Fitting a nanobody to a STAS domain

A phenylalanine, side by side with a second one on a helix, is the landmark of this site on a STAS domain-containing protein from Solimonas. Around it lie aliphatic side chains, bordered by arginines and acidic residues.

Target: MSGLPEKLDLHSVPGLMPRADMLAASGTLDLSGVRQVDSAGVAFLVELQRRARRQQRDLSYTGAGERLRRLAAFFEVDTLLKLA

Starting nanobody: QVQLQESGGGLVQPGGSLRLSCAASGLTGRIAMLSWYRQAPGKERELVATTSGNGAYTQYADSVKGRFTISRDNAKNTVSLQMNSLKPEDTAVYYCNLILRSRGVIDAYWGQGTQVTVSS

Folding the sequences together gives this model.
Amino acid sequence: MSGLPEKLDLHSVPGLMPRADMLAASGTLDLSGVRQVDSAGVAFLVELQRRARRQQRDLSYTGAGERLRRLAAFFEVDTLLKLA
Amino acid sequence: QVQLQESGGGLVQPGGSLRLSCAASGLTGRIAMLSWYRQAPGKERELVATTSGNGAYTQYADSVKGRFTISRDNAKNTVSLQMNSLKPEDTAVYYCNLILRSRGVIDAYWGQGTQVTVSS
């Protein structure tokens, strides 16, 4: 299902990396449960998009909260992440 | 074509300092994120410090906050990590990471890593 923790951050991202290929293949990944995010979380979402592209799959994110959207905009990657 | 080269690692005693540098070449777009990660033996690679391409946003891992400083020299396309008050727990291979946006595509690049060993 979502498979993402409430805190998507420098503490949680390393444990998610083994699942990155699976998450990238999901087509749509629900972020509505993500309450806290930092730059490691944004970098992880970038990595999923990169993996999806290498798999020749589309990946979009749904339910992204305002904090995530603002942080991604800070890095100027918000439009490229395909946040719905 | 994009290449990252780290330098500045080495052996240092607890309480000492090191300055890591990462030289970037072959850039084909705008830098979104510049980061240092580290990986200790038997552990997963973890974020140490990040700064945005425009320098307006900077984040440090709690374990290094106040001791490490990430900085960028735009003239030389280098990013540095000043590491003060080093502890044995900081022993790891340190990796430079660059996220680049170009022509609607996001890509990430990694250096080969530089070893930092903090030991008495």

Numbering runs sequentially along each chain, not by an antibody scheme. All structures and binding changes here are computed from modelled interfaces, and none is measured.

That landmark, target F75, starts out against the nanobody's M33, S52 and Y57, while CDR3 lies along target V46, V77, L80, R50 and R53. Every swap is made in the nanobody, and the residues it touches are the target's. Each variant is compared with the baseline, the best design so far.

1. Problem: What comes of Y to W at position 57, R to F at 101 and I to R at 106? In CDR2, Y57 rests on L71, F74 and F75. In CDR3, R101 touches L80 and hydrogen-bonds to the E76 backbone, while I106 meets V46, V77 and L80. Solution: Computed binding goes down sharply, and no reliable pose emerges. Putting a charge into the greasy patch at 106 may be costly, but any of these swaps could be responsible.

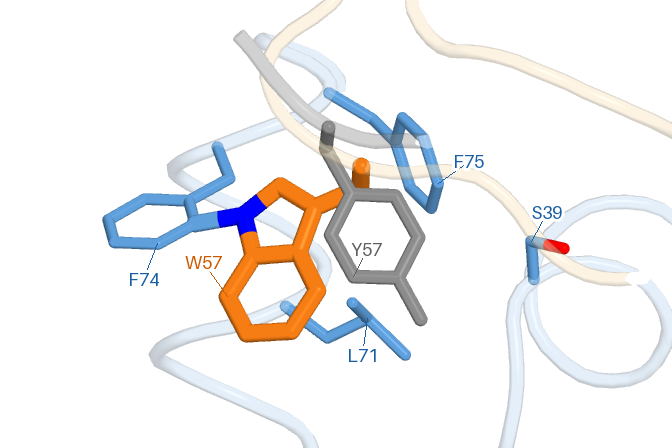
Y57W near target L71, F74 and F75, with the old side chain gray, the new one orange and target residues blue. Here and below, any dashes link polar atoms that lie close in one sampled model; the text follows the consensus of the predictions, so the two can differ.

2. Problem: How does V to L at position 105 fare? This CDR3 valine only grazes R53 and L80. Solution: The swap is predicted to be beneficial and enters the baseline. Leucine settles against R53, its extra reach probably finding the arginine's hydrocarbon stem. Nanobody D107 loses its salt bridge to target R50 along the way.

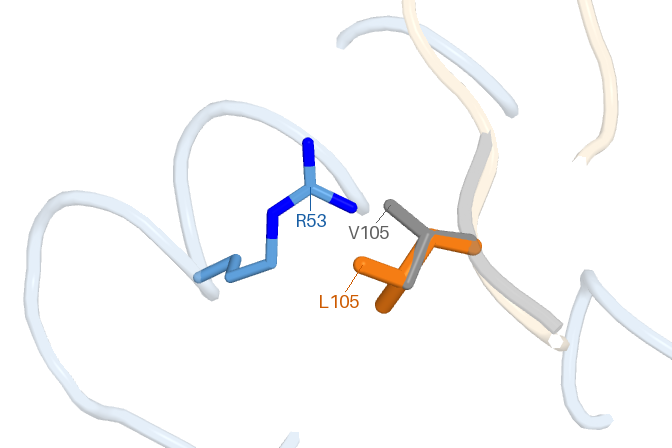
V105L beside target R53.

3. Problem: What about I to V at position 106? Besides its hydrophobic contacts, I106 makes a backbone hydrogen bond to R53. Solution: This variant is a far poorer predicted binder. Valine keeps the same partners, but nanobody T50 leaves target S39 and nanobody A108 leaves target R50. The local contacts do not explain so large a drop.

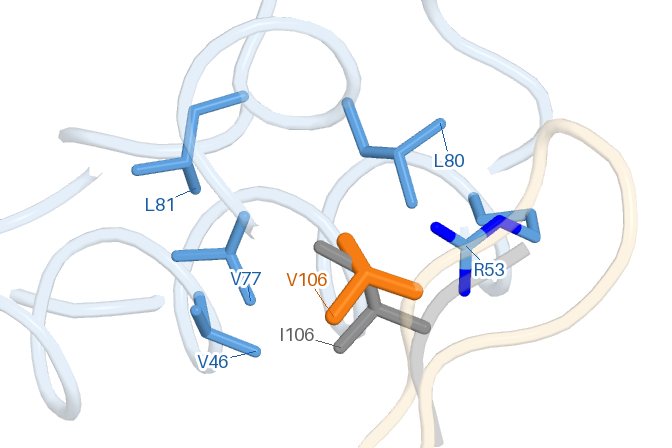
I106V among target V46, R53, V77, L80 and L81.

4. Problem: What follows from I to V at position 31, G to T at 104 and A to S at 108? I31 in CDR1 has no steady partner; in CDR3, G104 brushes L80 and A108 leans on R50. Solution: Computed binding goes up, and all three swaps carry forward. Their own contacts are unchanged, but nanobody D107 regains its bridge to R50, while R101 packs less against E76. The loops may sit more favorably, though no swap can be credited alone.

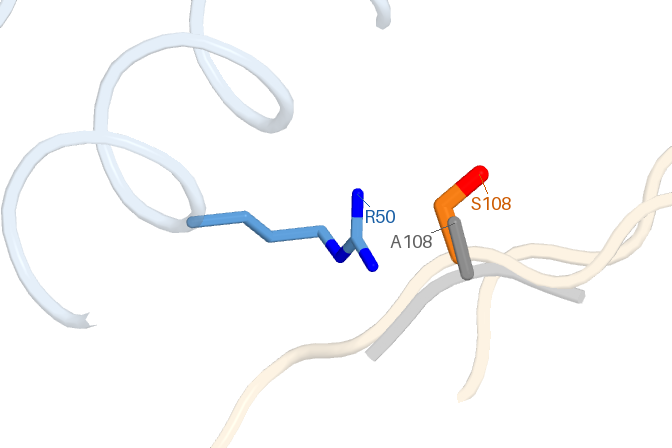
A108S beside target R50.

5. Problem: What is the effect of Y to L at position 57, S to I at 102 and L to H at 105? Y57 covers the aromatic patch, S102 in CDR3 skims L80, and L105 lies against R53. Solution: The combination is predicted to be strongly deleterious. L57 keeps F74 and F75 but loses L71, I102 finds no steady partner, and H105 stays on R53. The bridge from nanobody D107 to R50 also goes. Losing the ring at 57 is one plausible cause among several.

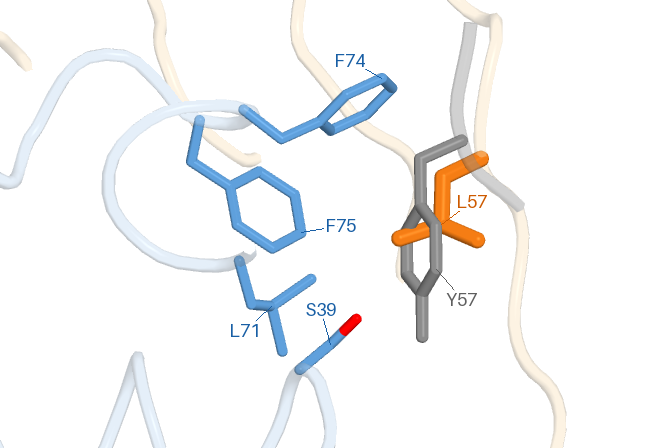
Y57L near target L71, F74 and F75.

6. Problem: Where do Y to D at position 57, T to R at 104 and D to L at 107 lead? Y57 sits on the phenylalanines, T104 hardly reaches L80, and D107 in CDR3 bridges to R50 and R53. Solution: The variant is far inferior by the score and has no trustworthy pose. A carboxylate facing aromatic rings and the loss of the arginines' acidic partner are both likely liabilities.

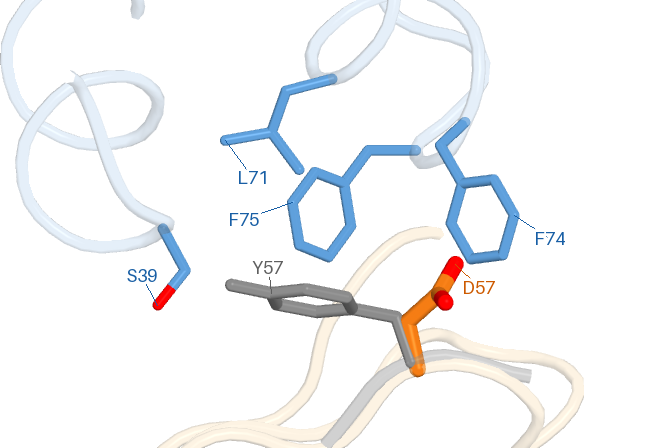
Y57D laid onto the earlier design's pose, near target L71, F74 and F75.

7. Problem: What does D to H at position 107 do alone? The aspartate pairs with R50 and R53. Solution: It is predicted to impair binding severely. Histidine makes only glancing contact with R53, the salt bridges vanish, and nanobody L105 slips off R53 too. A mostly neutral ring presumably cannot replace a compact negative charge here.

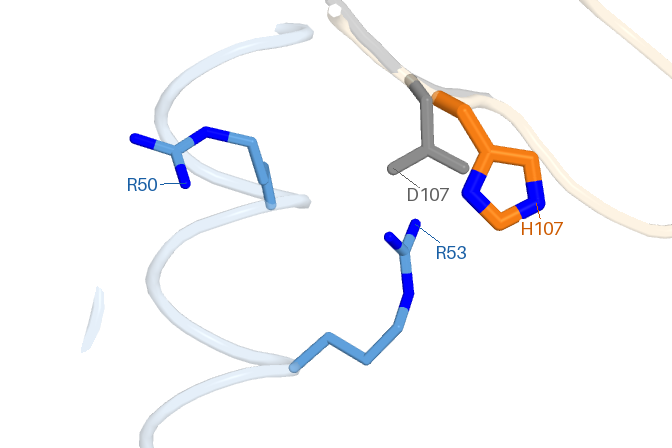
D107H beside target R50 and R53.

8. Problem: How does R to K at position 30 compare? This CDR1 arginine forms a salt bridge with E76. Solution: The swap is predicted to be neutral, so the baseline keeps arginine. Lysine makes the same bridge, suggesting that either positive side chain serves.

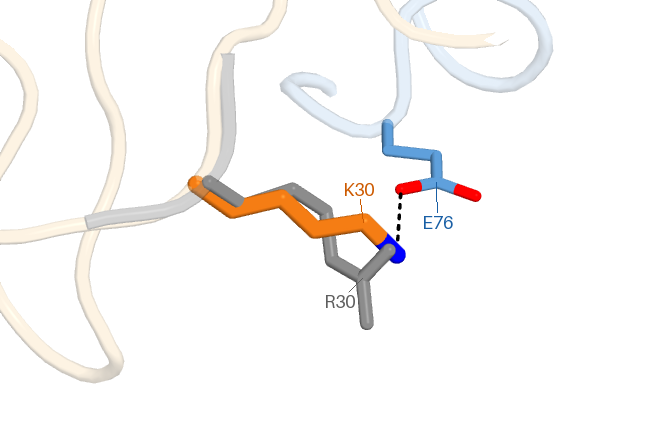
R30K beside target E76.

9. Problem: What happens with S to Q at position 52? This CDR2 serine sits against F75. Solution: Computed binding falls steeply. Glutamine touches both phenylalanines and hydrogen-bonds to the F74 backbone, yet nanobody D107 and S108 lose their interactions with target R50. The longer side chain may nudge the whole nanobody, trading a local gain for a distant loss.

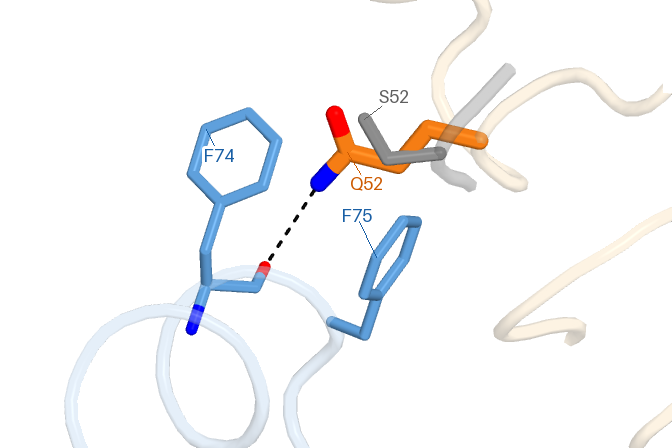
Q52 from the S52Q swap, beside target F74 and F75.

10. Problem: What of S to Y at position 52, I to V at 106 and D to E at 107? S52 touches F75, I106 the aliphatic patch, and D107 both arginines. Solution: The result is a much poorer predicted binder. Y52 reaches F74 and F75, but nanobody Y57 loses F75. V106 keeps its partners, while E107 forms no salt bridge despite its charge. Crowding at 52 or excess length at 107 could be responsible, and new hydrogen bonds from nanobody S108 and W110 to target E47 do not compensate.

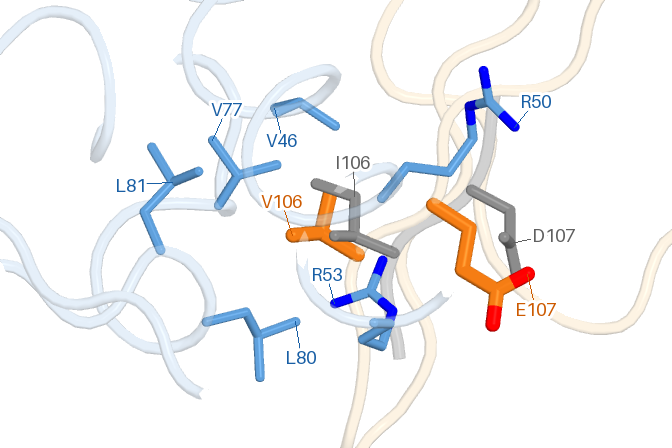
I106V and D107E with target V46, R50, R53, V77 and L80.

11. Problem: What does S to G at position 102 change? The serine only skims L80. Solution: Computed binding holds about level, and serine stays. Glycine is just as peripheral, so the hydroxyl probably contributes little.

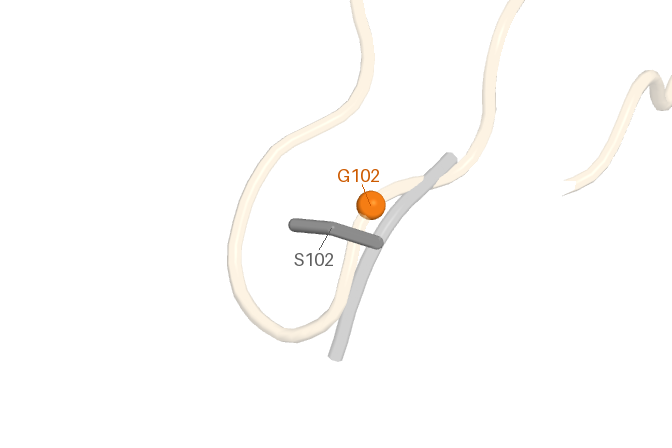
S102G, with no target residue close enough to be drawn.

12. Problem: How does I to V at position 106 fare on the present baseline? I106 still meets V46, V77 and L80, with its backbone bonded to R53. Solution: Here it is predicted to improve binding, and it joins the baseline. Valine retains those contacts. Nanobody M33 trades target S39 for V42, while D107 loses its bridge to target R50 and S108 its contact there. The contacts do not explain the reversal from variant 3, but the backgrounds differ at 31, 104 and 108, so the effect may depend on loop context.

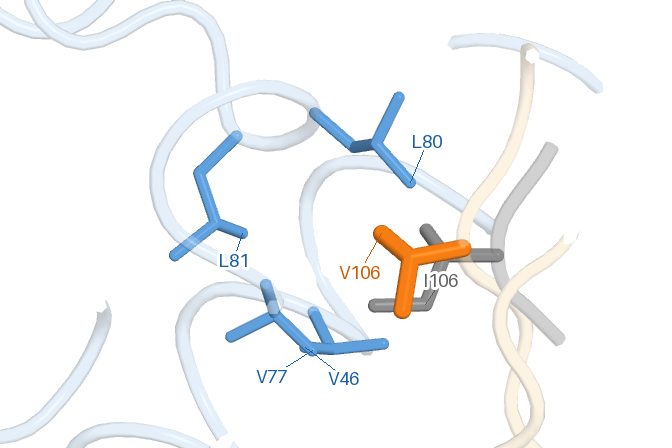
I106V among target V46, V77, L80 and L81.

13. Problem: What about Y to F at position 57? The tyrosine now touches S39, F74 and F75. Solution: The swap is predicted to be neutral, and tyrosine remains. Phenylalanine gives up S39 but holds both aromatic partners, suggesting that the ring matters more than its hydroxyl.

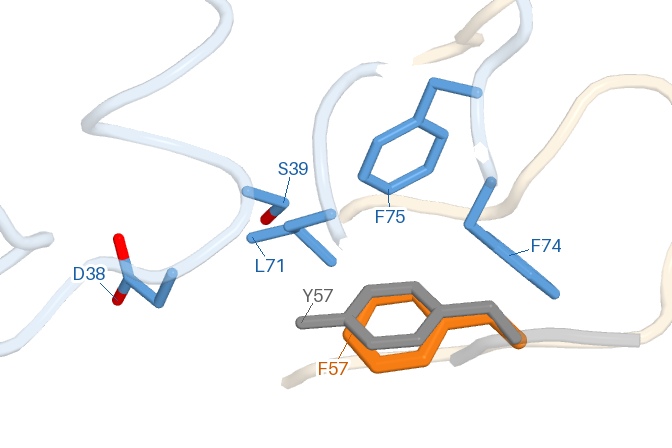
Y57F near target S39, F74 and F75.

14. Problem: What results from A to Y at position 32, M to W at 33 and T to V at 104? In CDR1, A32 lightly touches F75 and V77, and M33 nestles against V42 and F75; T104 grazes L80. Solution: The variant is far inferior by the score, with no dependable pose. Adjacent bulky rings may overfill the space around F75, although the swaps cannot be separated.

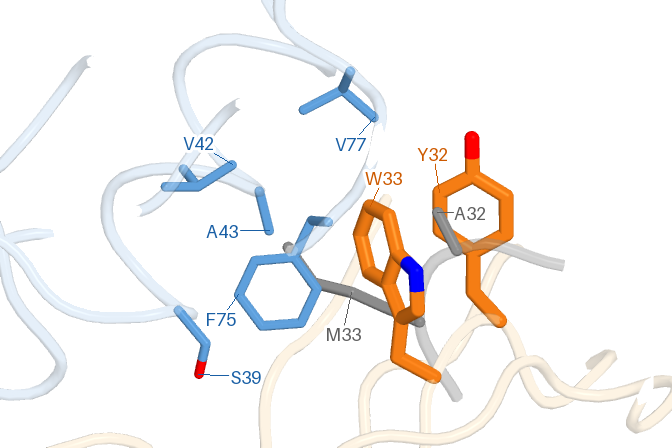
M33W and A32Y near target V42, A43, F75 and V77.

15. Problem: And A to R at position 32 by itself? The alanine sits at the edge of F75 and V77. Solution: It is predicted to be strongly deleterious, and the model cannot place the nanobody with confidence. Together with the tyrosine variant, this suggests that there is little room here, however light alanine's contacts look.

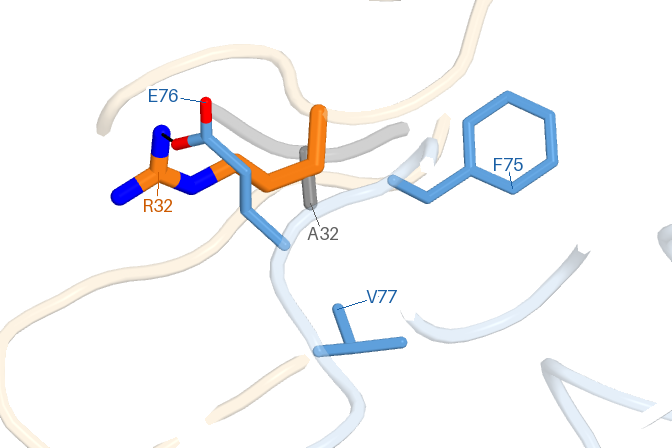
A32R near target F75, E76 and V77.

16. Problem: What does R to E at position 101 do? The arginine hydrogen-bonds to the E76 backbone and rests on L80. Solution: Computed binding drops a long way, and no convincing pose is found. Glutamate cannot donate that hydrogen bond, and its charge is probably repelled by E76.

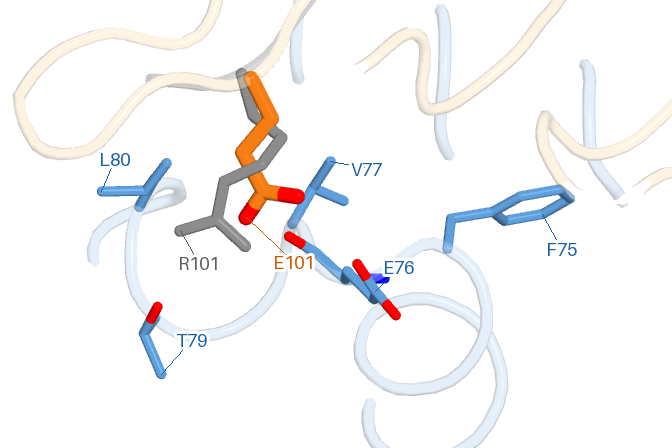
R101E laid onto the earlier design's pose, near target E76, V77 and L80.

The best design overall is variant 12, carrying I31V, G104T, V105L, I106V and A108S. It is a far better predicted binder than the start, with a confidently modelled interface.

Final nanobody: QVQLQESGGGLVQPGGSLRLSCAASGLTGRVAMLSWYRQAPGKERELVATTSGNGAYTQYADSVKGRFTISRDNAKNTVSLQMNSLKPEDTAVYYCNLILRSRTLVDSYWGQGTQVTVSS

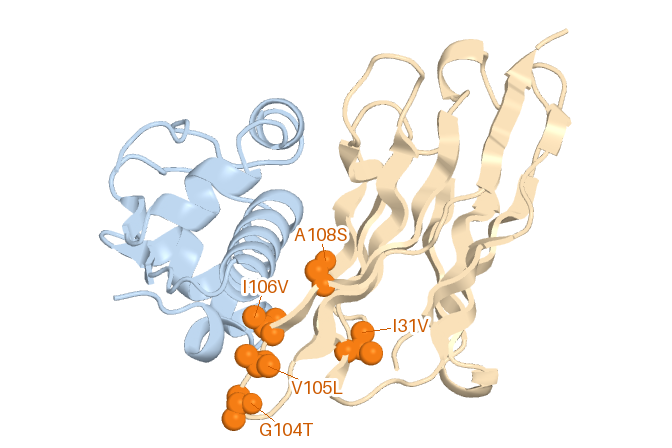
The final complex, with the target pale blue, the nanobody pale orange and the side chains that differ from the start as orange spheres.

So what does this target want? Around its F74 and F75, the predictions favor tyrosine or phenylalanine at nanobody position 57, with small residues at 32 and 52 and methionine retained at 33. Near target E76 they favor positive side chains: arginine or lysine at 30, and arginine at 101. Target V46, V77 and L80 suit a branched aliphatic residue at 106, with isoleucine or valine preferred according to context. Target R53 is best served by leucine at 105 and aspartate at 107, whose bridge to R50 comes and goes among the improved designs.

The final model also relies on positions that were never varied: nanobody T50 and Q59 hydrogen-bond to target S39, I99 meets A43 and V46, and framework E44 and L47 rest against P14 and L10, respectively. The predictions argue against bulk at 32 or 52, an acid at 101, and giving up the aspartate at 107.